Mutational variants of a minibinder designed against a bacterial NAD(+) diphosphatase

The target is a bacterial NAD(+) diphosphatase.

Target sequence: MKFTYCPDCGTKLIQKEIGDEGLMPYCENCKKPLFDMFSTCIIALVVNEYGEAALLRQGYISHQYYNLVSGYMKPGETAEYTAAREVEEEIGVPVERLRFVGTYWFGKKDMLMIGFIAEAKKRELKLSGEVDAAEWVDASRAIDMVHPGGSVSYALLEYYLKEQESIRQKGSSL

Starting binder sequence: MDAFRRFRVTLKDGRIIYADHNEKTVPGGYLIFLYYDELTRLTYVLRAKAKPGRTAEEALREALREHFGTDDFTVEELD

Backbone model:
């Protein structure tokens, strides 16, 4: 996101050479450059002890595909904290354990997404007002219900399924 | 606004873990505390009921007792 006016004082920004950054928006009143900003959010693949994933339907995002739990980070939170909080707020599931998968750039919204696998015990999903429907779906089928190819939801499910396949193969050798 | 709080927990065997907390509750009136376990490479989510007059440290001690099955640890909040 680029600024036209200084967010602190309202002065119109100029372009000024700032070292290795080159030309940057600059506030002459505050005497500071402004760096581009972007949103940060989490996305969490919630899985239970039966290998099922929690899929959500949110009409304002997609009428055709299911989604995973996601939410913006708030100041004062770590990404892990946000993931646990958002899962419980959106679908009523107490997360027991988290693991970080990776980060994903979502260019359409100028957004950094931080991806997790969140482990919880299976229970009835209790939806927030922002969620139209949610269900537990076997992860091997769930991957065909999210936005295909290149989506973060697909990437997290693919990661989880590969991880589960690796565990099954290693377990047979011990 | 919402303050990040970190607690240093020393277990009986000498292991040190750090439990992280934001003062907001989650649904059902629970406080949650997150700690990263270097051995398992997982972040564990601990919870305890928020109650009038109950400090965050008291809530954390309850959550730790449930998680580890013992009271044998020390807790120190870090600034």
């Amino acid at each position: 996101m680029k600024f036209t006016y200084c967010p602190d004082c309202g002065t119109k920004l100029i372009q000024k050479e700032i070292g290795d950054e080159g030309l940057m928006p600059y506030c002459e009143n505050c005497k500071k450059p402004l760096f581009d900003m972007f949103s940060t959010c989490i996305i969490a693949l919630v899985v239970n002890e039966y290998g099922e994933a929690a899929l959500l339907r949110q009409g304002y995002i997609s009428h055709q595909y299911y989604n995973l739990v996601s939410g913006y980070m708030k100041p004062g939170e770590t990404a892990e904290y946000t993931a646990a909080r958002e899962v419980e707020e959106e679908i009523g599931v107490p997360v027991e354990r988290l693991r970080f998968v990776g980060t994903y750039w979502f260019g359409k919204k100028d957004m950094l997404m931080i991806g997790f696998i969140a482990e919880a015990k299976k229970r009835e999903l209790k939806l927030s007002g922002e969620v139209d429907a949610a269900e537990w779906v076997d992860a091997s089928r769930a991957i065909d219900m999210v936005h295909p190819g290149g989506s973060v939801s697909y990437a997290l499910l693919e990661y989880y399924l590969k991880e589960q396949e690796s565990i099954r193969q290693k377990g047979s050798s011990l | 606004m919402d303050a990040f709080r970190r607690f240093r927990v020393t277990l009986k065997d000498g292991r040190i873990i750090y439990a992280d907390h934001n003062e907001k509750t989650v649904p059902g009136g629970y406080l949650i505390f997150l700690y990263y376990d270097e051995l398992t490479r997982l972040t564990y989510v601990l919870r305890a009921k928020a109650k009038p007059g109950r400090t965050a440290e008291e809530a954390l001690r309850e959550a730790l007792r449930e998680h580890f099955g013992t009271d044998d640890f020390t807790v120190e909040e870090l600034d």

All structures and changes in binding described here are computed predictions, not measurements.

The first variant, p.Pro27Ile, alters a binder loop residue that rests against target Glu88 and Glu89. Predicted binding is essentially unchanged, and the parent sequence is retained. Isoleucine contacts Arg85 and Glu88, while binder Asn22 gains a hydrogen bond to target Glu77 and binder Thr25 meets target Tyr81 and Arg85, without net benefit.

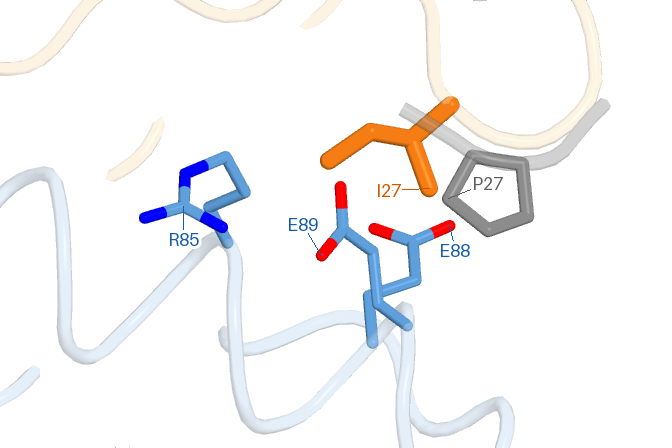
Binder mutation p.Pro27Ile near target Arg85, Glu88 and Glu89, with the old side chain gray, the new one orange and target residues blue. In every panel, a dashed line is a polar contact in that particular model; a bond that most other predictions lack is treated as absent in the text.

In the binder's fourth strand, p.Arg47Phe replaces a residue that forms a salt bridge with target Glu88 and lies against Pro94. This variant is predicted to bind far worse and is discarded. No reliable complex is obtained, plausibly because an uncharged ring cannot pair with the glutamate.

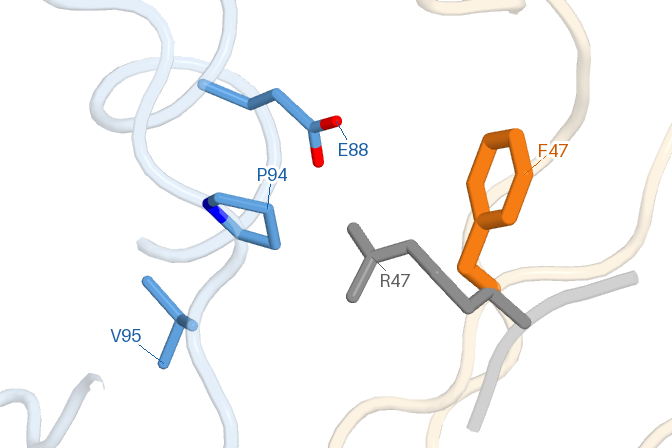
Mutation p.Arg47Phe, overlaid on the parent's pose, with target Glu88, Pro94 and Val95.

Next comes p.His21Val + p.Val45Tyr. Binder His21, in the second strand, only grazes target Tyr81, whereas Val45, in the fourth, contacts target Ala84, Val95, Glu96 and Leu98 and shares a backbone hydrogen bond with Glu96. The pair is predicted to bind far worse and is dropped. Its placement is uncertain; tyrosine may be too bulky for the valine's site, but neither mutation is isolated.

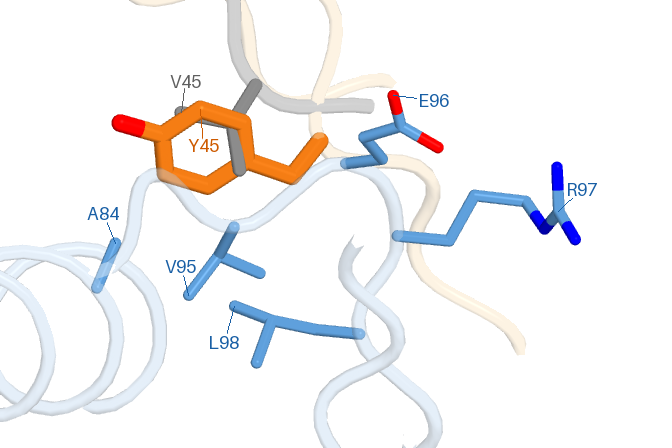
Mutation p.Val45Tyr with target Ala84 and Val95 through Leu98.

The neighboring fourth-strand residue, which lies against target Arg97, changes in p.Tyr44Arg. The variant is predicted to bind worse and is not kept. It yields no dependable pose, though repulsion between two arginines is a reasonable explanation.

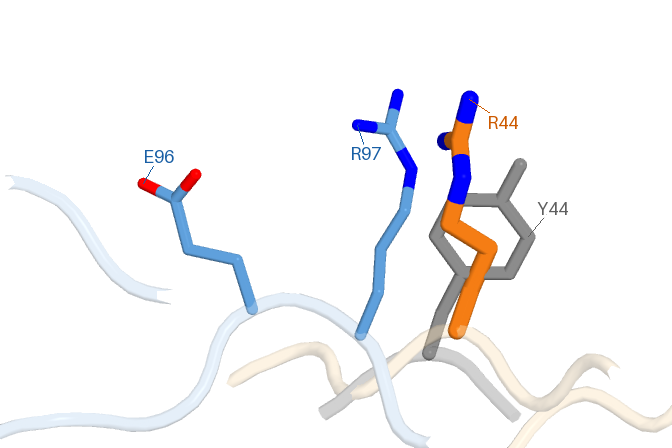
Mutation p.Tyr44Arg with target Glu96 and Arg97.

With p.Pro27Met, the loop proline touching target Glu88 and Glu89 becomes a long, flexible residue. Binding is predicted to be about the same, so the parent sequence stays. Methionine touches the same glutamates, and nearby gains, including a hydrogen bond from binder Asn22 to target Glu77, bring no evident advantage.

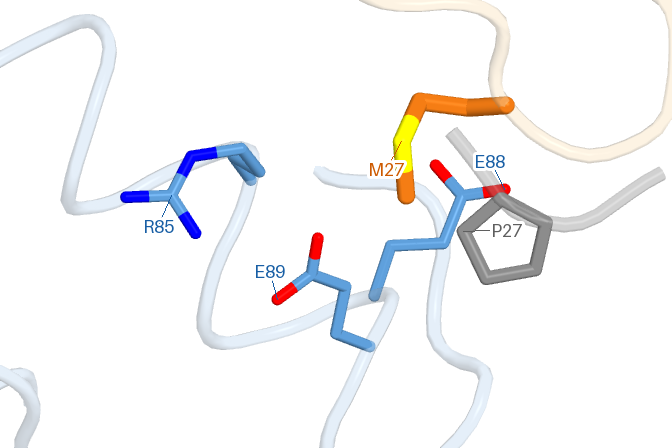
Mutation p.Pro27Met with target Arg85, Glu88 and Glu89.

In the binder's third strand, p.Ile32Leu reshapes a side chain that sits against target Tyr81. This variant is predicted to bind better and becomes the parent sequence. Leucine retains Tyr81 and also reaches Ala84. Branching farther from the backbone probably lets it fit this nonpolar face of the target helix more closely.

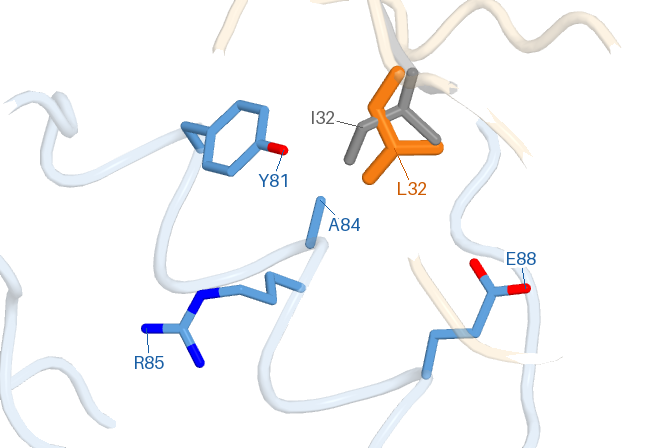
Mutation p.Ile32Leu with target Tyr81, Ala84, Arg85 and Glu88.

The variant p.Leu34Ile + p.Val45Ile alters third-strand Leu34, which contacts target Glu80 and Tyr81, and Val45, now against target Ala84, Val95 and Glu96. It is predicted to bind worse and is set aside. Binder Ile34 keeps both partners, and Ile45 adds target Arg97 and Leu98 while preserving the backbone hydrogen bond. The contacts do not explain the decline.

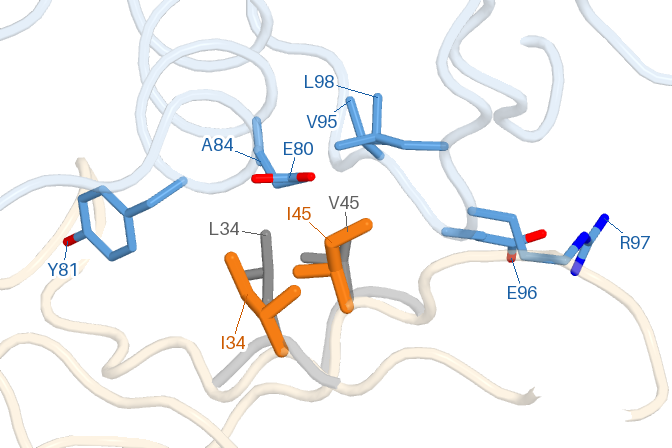
Mutations p.Leu34Ile + p.Val45Ile with target Glu80, Tyr81, Ala84 and Val95 through Leu98.

An aromatic ring replaces the leucine beside target Glu80 and Tyr81 in p.Leu34Phe. The prediction is for worse binding, and the mutation is not adopted. Phenylalanine extends to target Ala84 and Leu98, but binder Thr43 loses target Glu80 and binder Val45 loses Ala84. The ring may crowd its neighbors on the fourth strand.

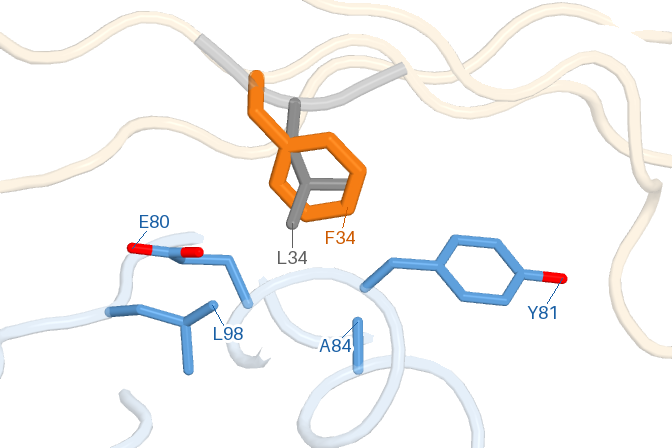
Mutation p.Leu34Phe with target Glu80, Tyr81, Ala84 and Leu98.

Taken alone, p.Leu34Ile changes only the branching of the residue touching target Glu80 and Tyr81. It is predicted to bind worse, leaving the parent sequence in place. Isoleucine keeps Tyr81 but loses Glu80, suggesting a poorer fit. This mutation could therefore account for the earlier decline alongside p.Val45Ile.

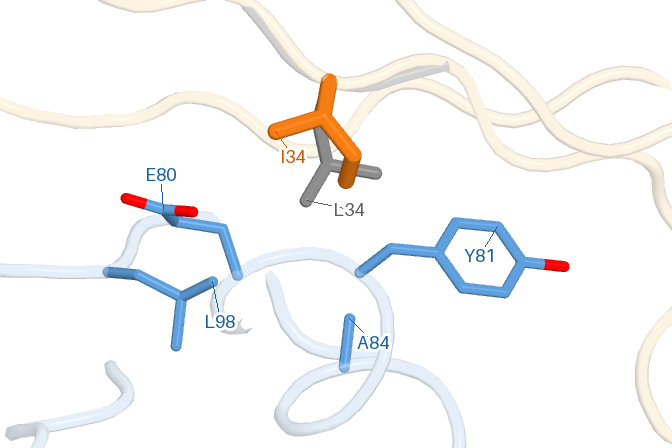
Mutation p.Leu34Ile with target Glu80, Tyr81, Ala84 and Leu98.

The variant p.Pro27Val places a small branched residue at the loop position contacting target Glu88 and Glu89. Better binding is predicted, and this becomes the parent sequence. Valine lies against Arg85 and Glu88, while binder Val45 loses target Ala84. Isoleucine reaches the same partners without benefit, so contacts alone do not explain the gain; valine's compactness may suit the loop.

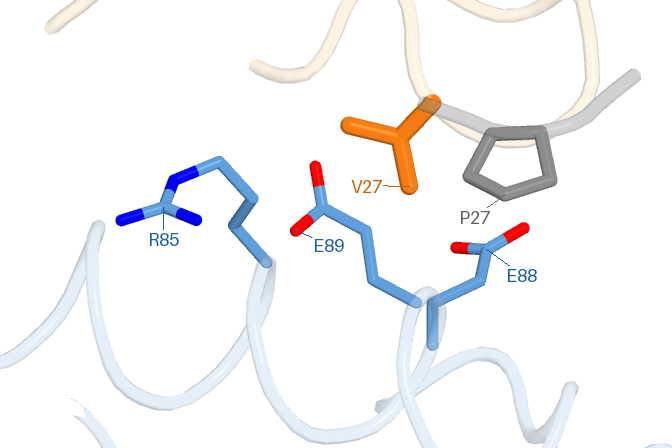
Mutation p.Pro27Val with target Arg85, Glu88 and Glu89.

In the second strand, p.Asp20Leu removes an acidic residue adjoining target Thr78. The variant is predicted to bind far worse and is rejected. Leucine scarcely reaches Thr78, and binder Asn22 no longer rests against target Glu77, although binder Phe4 now does. A small polar residue may be needed to keep this edge of the interface seated.

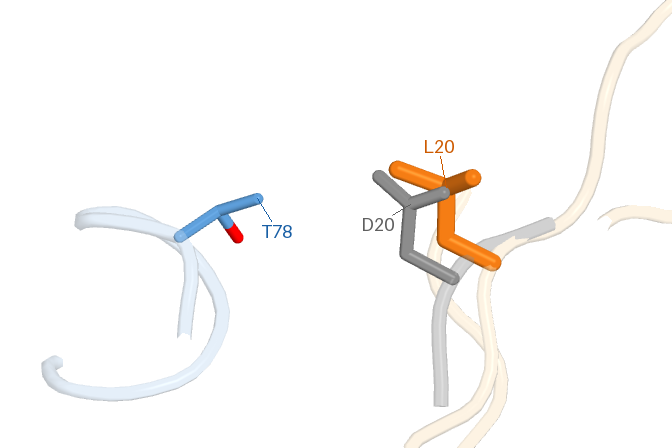
Mutation p.Asp20Leu with target Thr78.

Two strands change in p.Asn22Tyr + p.Leu42Asp. Binder Asn22 hydrogen bonds to target Glu77 and touches Tyr81, while binder Leu42 lies against target Arg99. Far worse binding is predicted, and neither mutation is kept. Tyrosine contacts target Gly76, Glu77 and Tyr81 but lacks the hydrogen bond; aspartate leaves Arg99 for a salt bridge with Arg97. Either loss might outweigh the new charge pair.

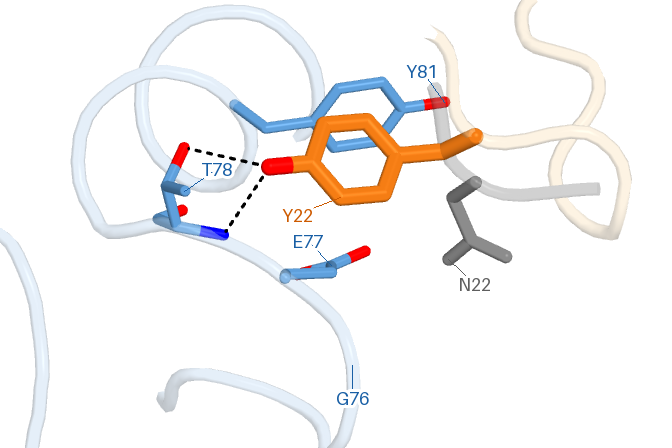
Mutation p.Asn22Tyr with target Gly76, Glu77, Thr78 and Tyr81.

In the binder loop, p.Thr25Leu + p.Val27Asn replaces Thr25, which touches target Arg85, and Val27, which touches Arg85 and Glu88. This combination is predicted to bind far worse and is abandoned. It cannot be placed reliably on the target. Added bulk at position 25 or lost nonpolar packing at position 27 could be responsible.

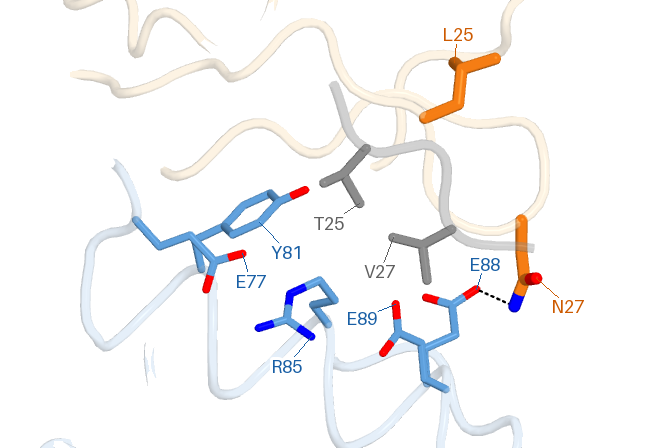
Mutations p.Thr25Leu + p.Val27Asn with target Glu77, Tyr81, Arg85, Glu88 and Glu89.

The variant p.Gly28Arg + p.Leu34Val changes a loop glycine that hardly meets target Glu88 and the leucine against target Glu80 and Tyr81. It is predicted to bind far better and becomes the parent sequence. Arginine hydrogen bonds to the backbone of target Glu88, Glu89 and Lys126 and lies against Glu88, Gly92 and Lys126. Valine keeps the leucine's partners, binder Thr25 gains a hydrogen bond to target Tyr81, and binder Leu32 contacts target Ala84 and Arg85. Arginine is well suited to carbonyl oxygens exposed at a helix end, which may explain the gain, but neither mutation is tested alone.

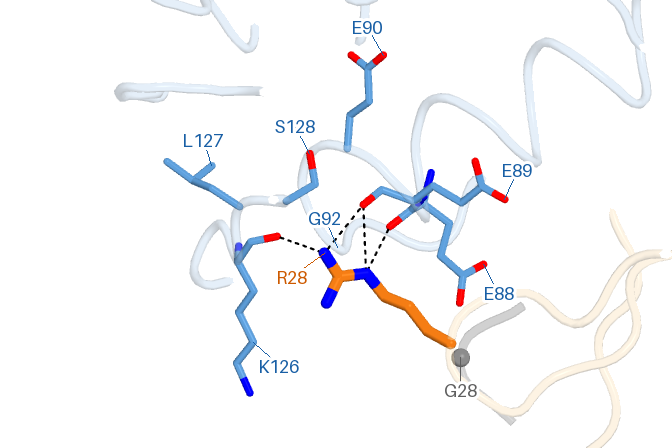
Mutation p.Gly28Arg with target Glu88, Glu89, Gly92 and Lys126 and their neighbors.

Another binder loop changes in p.Arg54Gln, at a residue with no consistent target contact. Predicted binding is comparable, and the parent sequence stands. Glutamine also makes no lasting contact, which probably explains why the lost charge matters little.

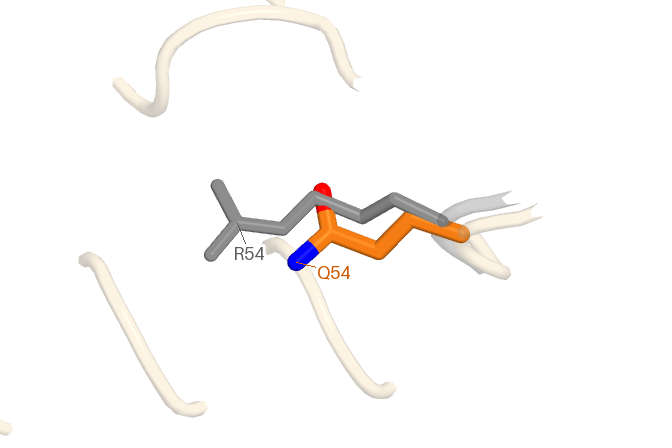
Mutation p.Arg54Gln, with no target residue near enough to be drawn.

In the first strand, p.Phe4Thr replaces a ring resting on target Gly76. The variant is predicted to bind worse and is not retained. Threonine still touches Gly76 and hydrogen bonds to its backbone, but this apparently fails to replace the broad nonpolar surface of phenylalanine.

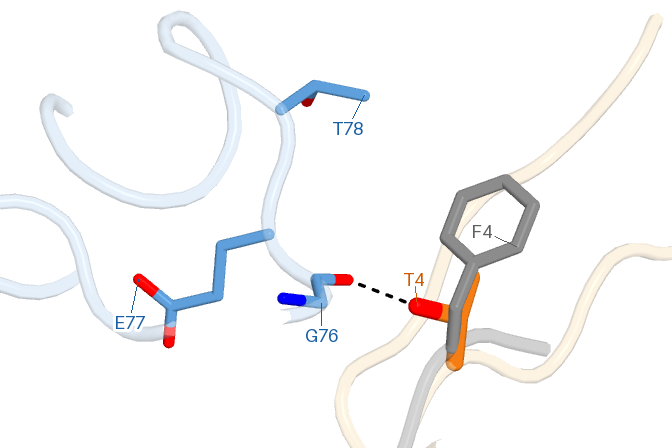
Mutation p.Phe4Thr with target Gly76, Glu77 and Thr78.

The mutation p.His21Tyr enlarges a second-strand residue that only brushes target Gly76 and Tyr81. Worse binding is predicted, so the parent sequence remains. Tyrosine itself hardly reaches Tyr81. Binder Phe4 gains target Glu77, Thr78 and Tyr81, but binder Asn22 stops packing against Glu77, and binder Thr25 loses its Tyr81 hydrogen bond and Arg85 contact. The cost appears to be indirect.

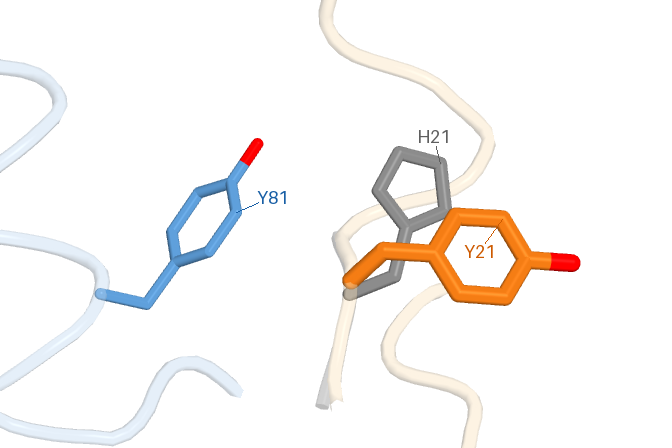
Mutation p.His21Tyr with target Tyr81.

The best design carries p.Pro27Val + p.Gly28Arg + p.Ile32Leu + p.Leu34Val. It is predicted to bind far better than the starting binder, with a confidently modelled interface.

Final binder sequence: MDAFRRFRVTLKDGRIIYADHNEKTVVRGYLLFVYYDELTRLTYVLRAKAKPGRTAEEALREALREHFGTDDFTVEELD

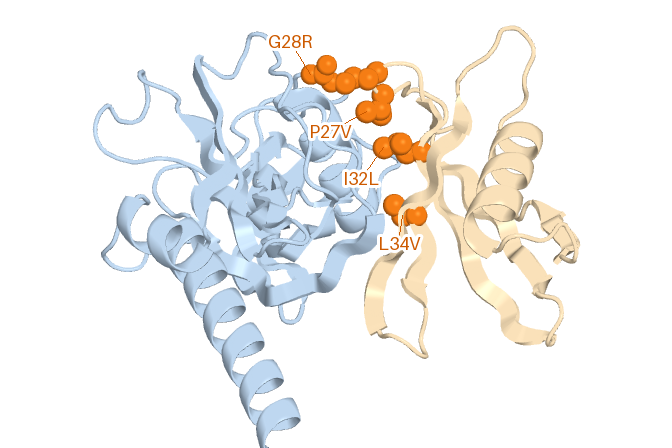
The final complex, with the target pale blue, the binder pale orange and side chains that differ from the start shown as orange spheres.

Overall, the predictions favor a binder that covers the target helix from Glu80 to Glu89 and pairs its backbone, through binder Thr43 and Val45, with target Leu98 and Glu96. Against the helix they favor modest aliphatic side chains: valine at binder position 27, leucine at 32, valine at 45, and leucine or, alongside Arg28, valine at 34. Around target Glu88 they favor arginines, with binder Arg47 forming a salt bridge and Arg28, assessed only together with Val34, reaching the backbone at the helix end.

At the margins, the predictions favor keeping binder Phe4 against target Gly76, Asp20 near Thr78, Tyr44 against Arg97, and His21. Binder Asn22 and Thr25, which hydrogen bond to target Glu77 and Tyr81, and Leu42, against target Arg99, also appear worth keeping, though they are changed only in combination. The predictions disfavor removing the charge at binder position 47, placing arginine opposite target Arg97, using isoleucine or phenylalanine at binder position 34, and possibly adding bulk at 45. Extra contacts or a new hydrogen bond do not by themselves ensure better predicted binding.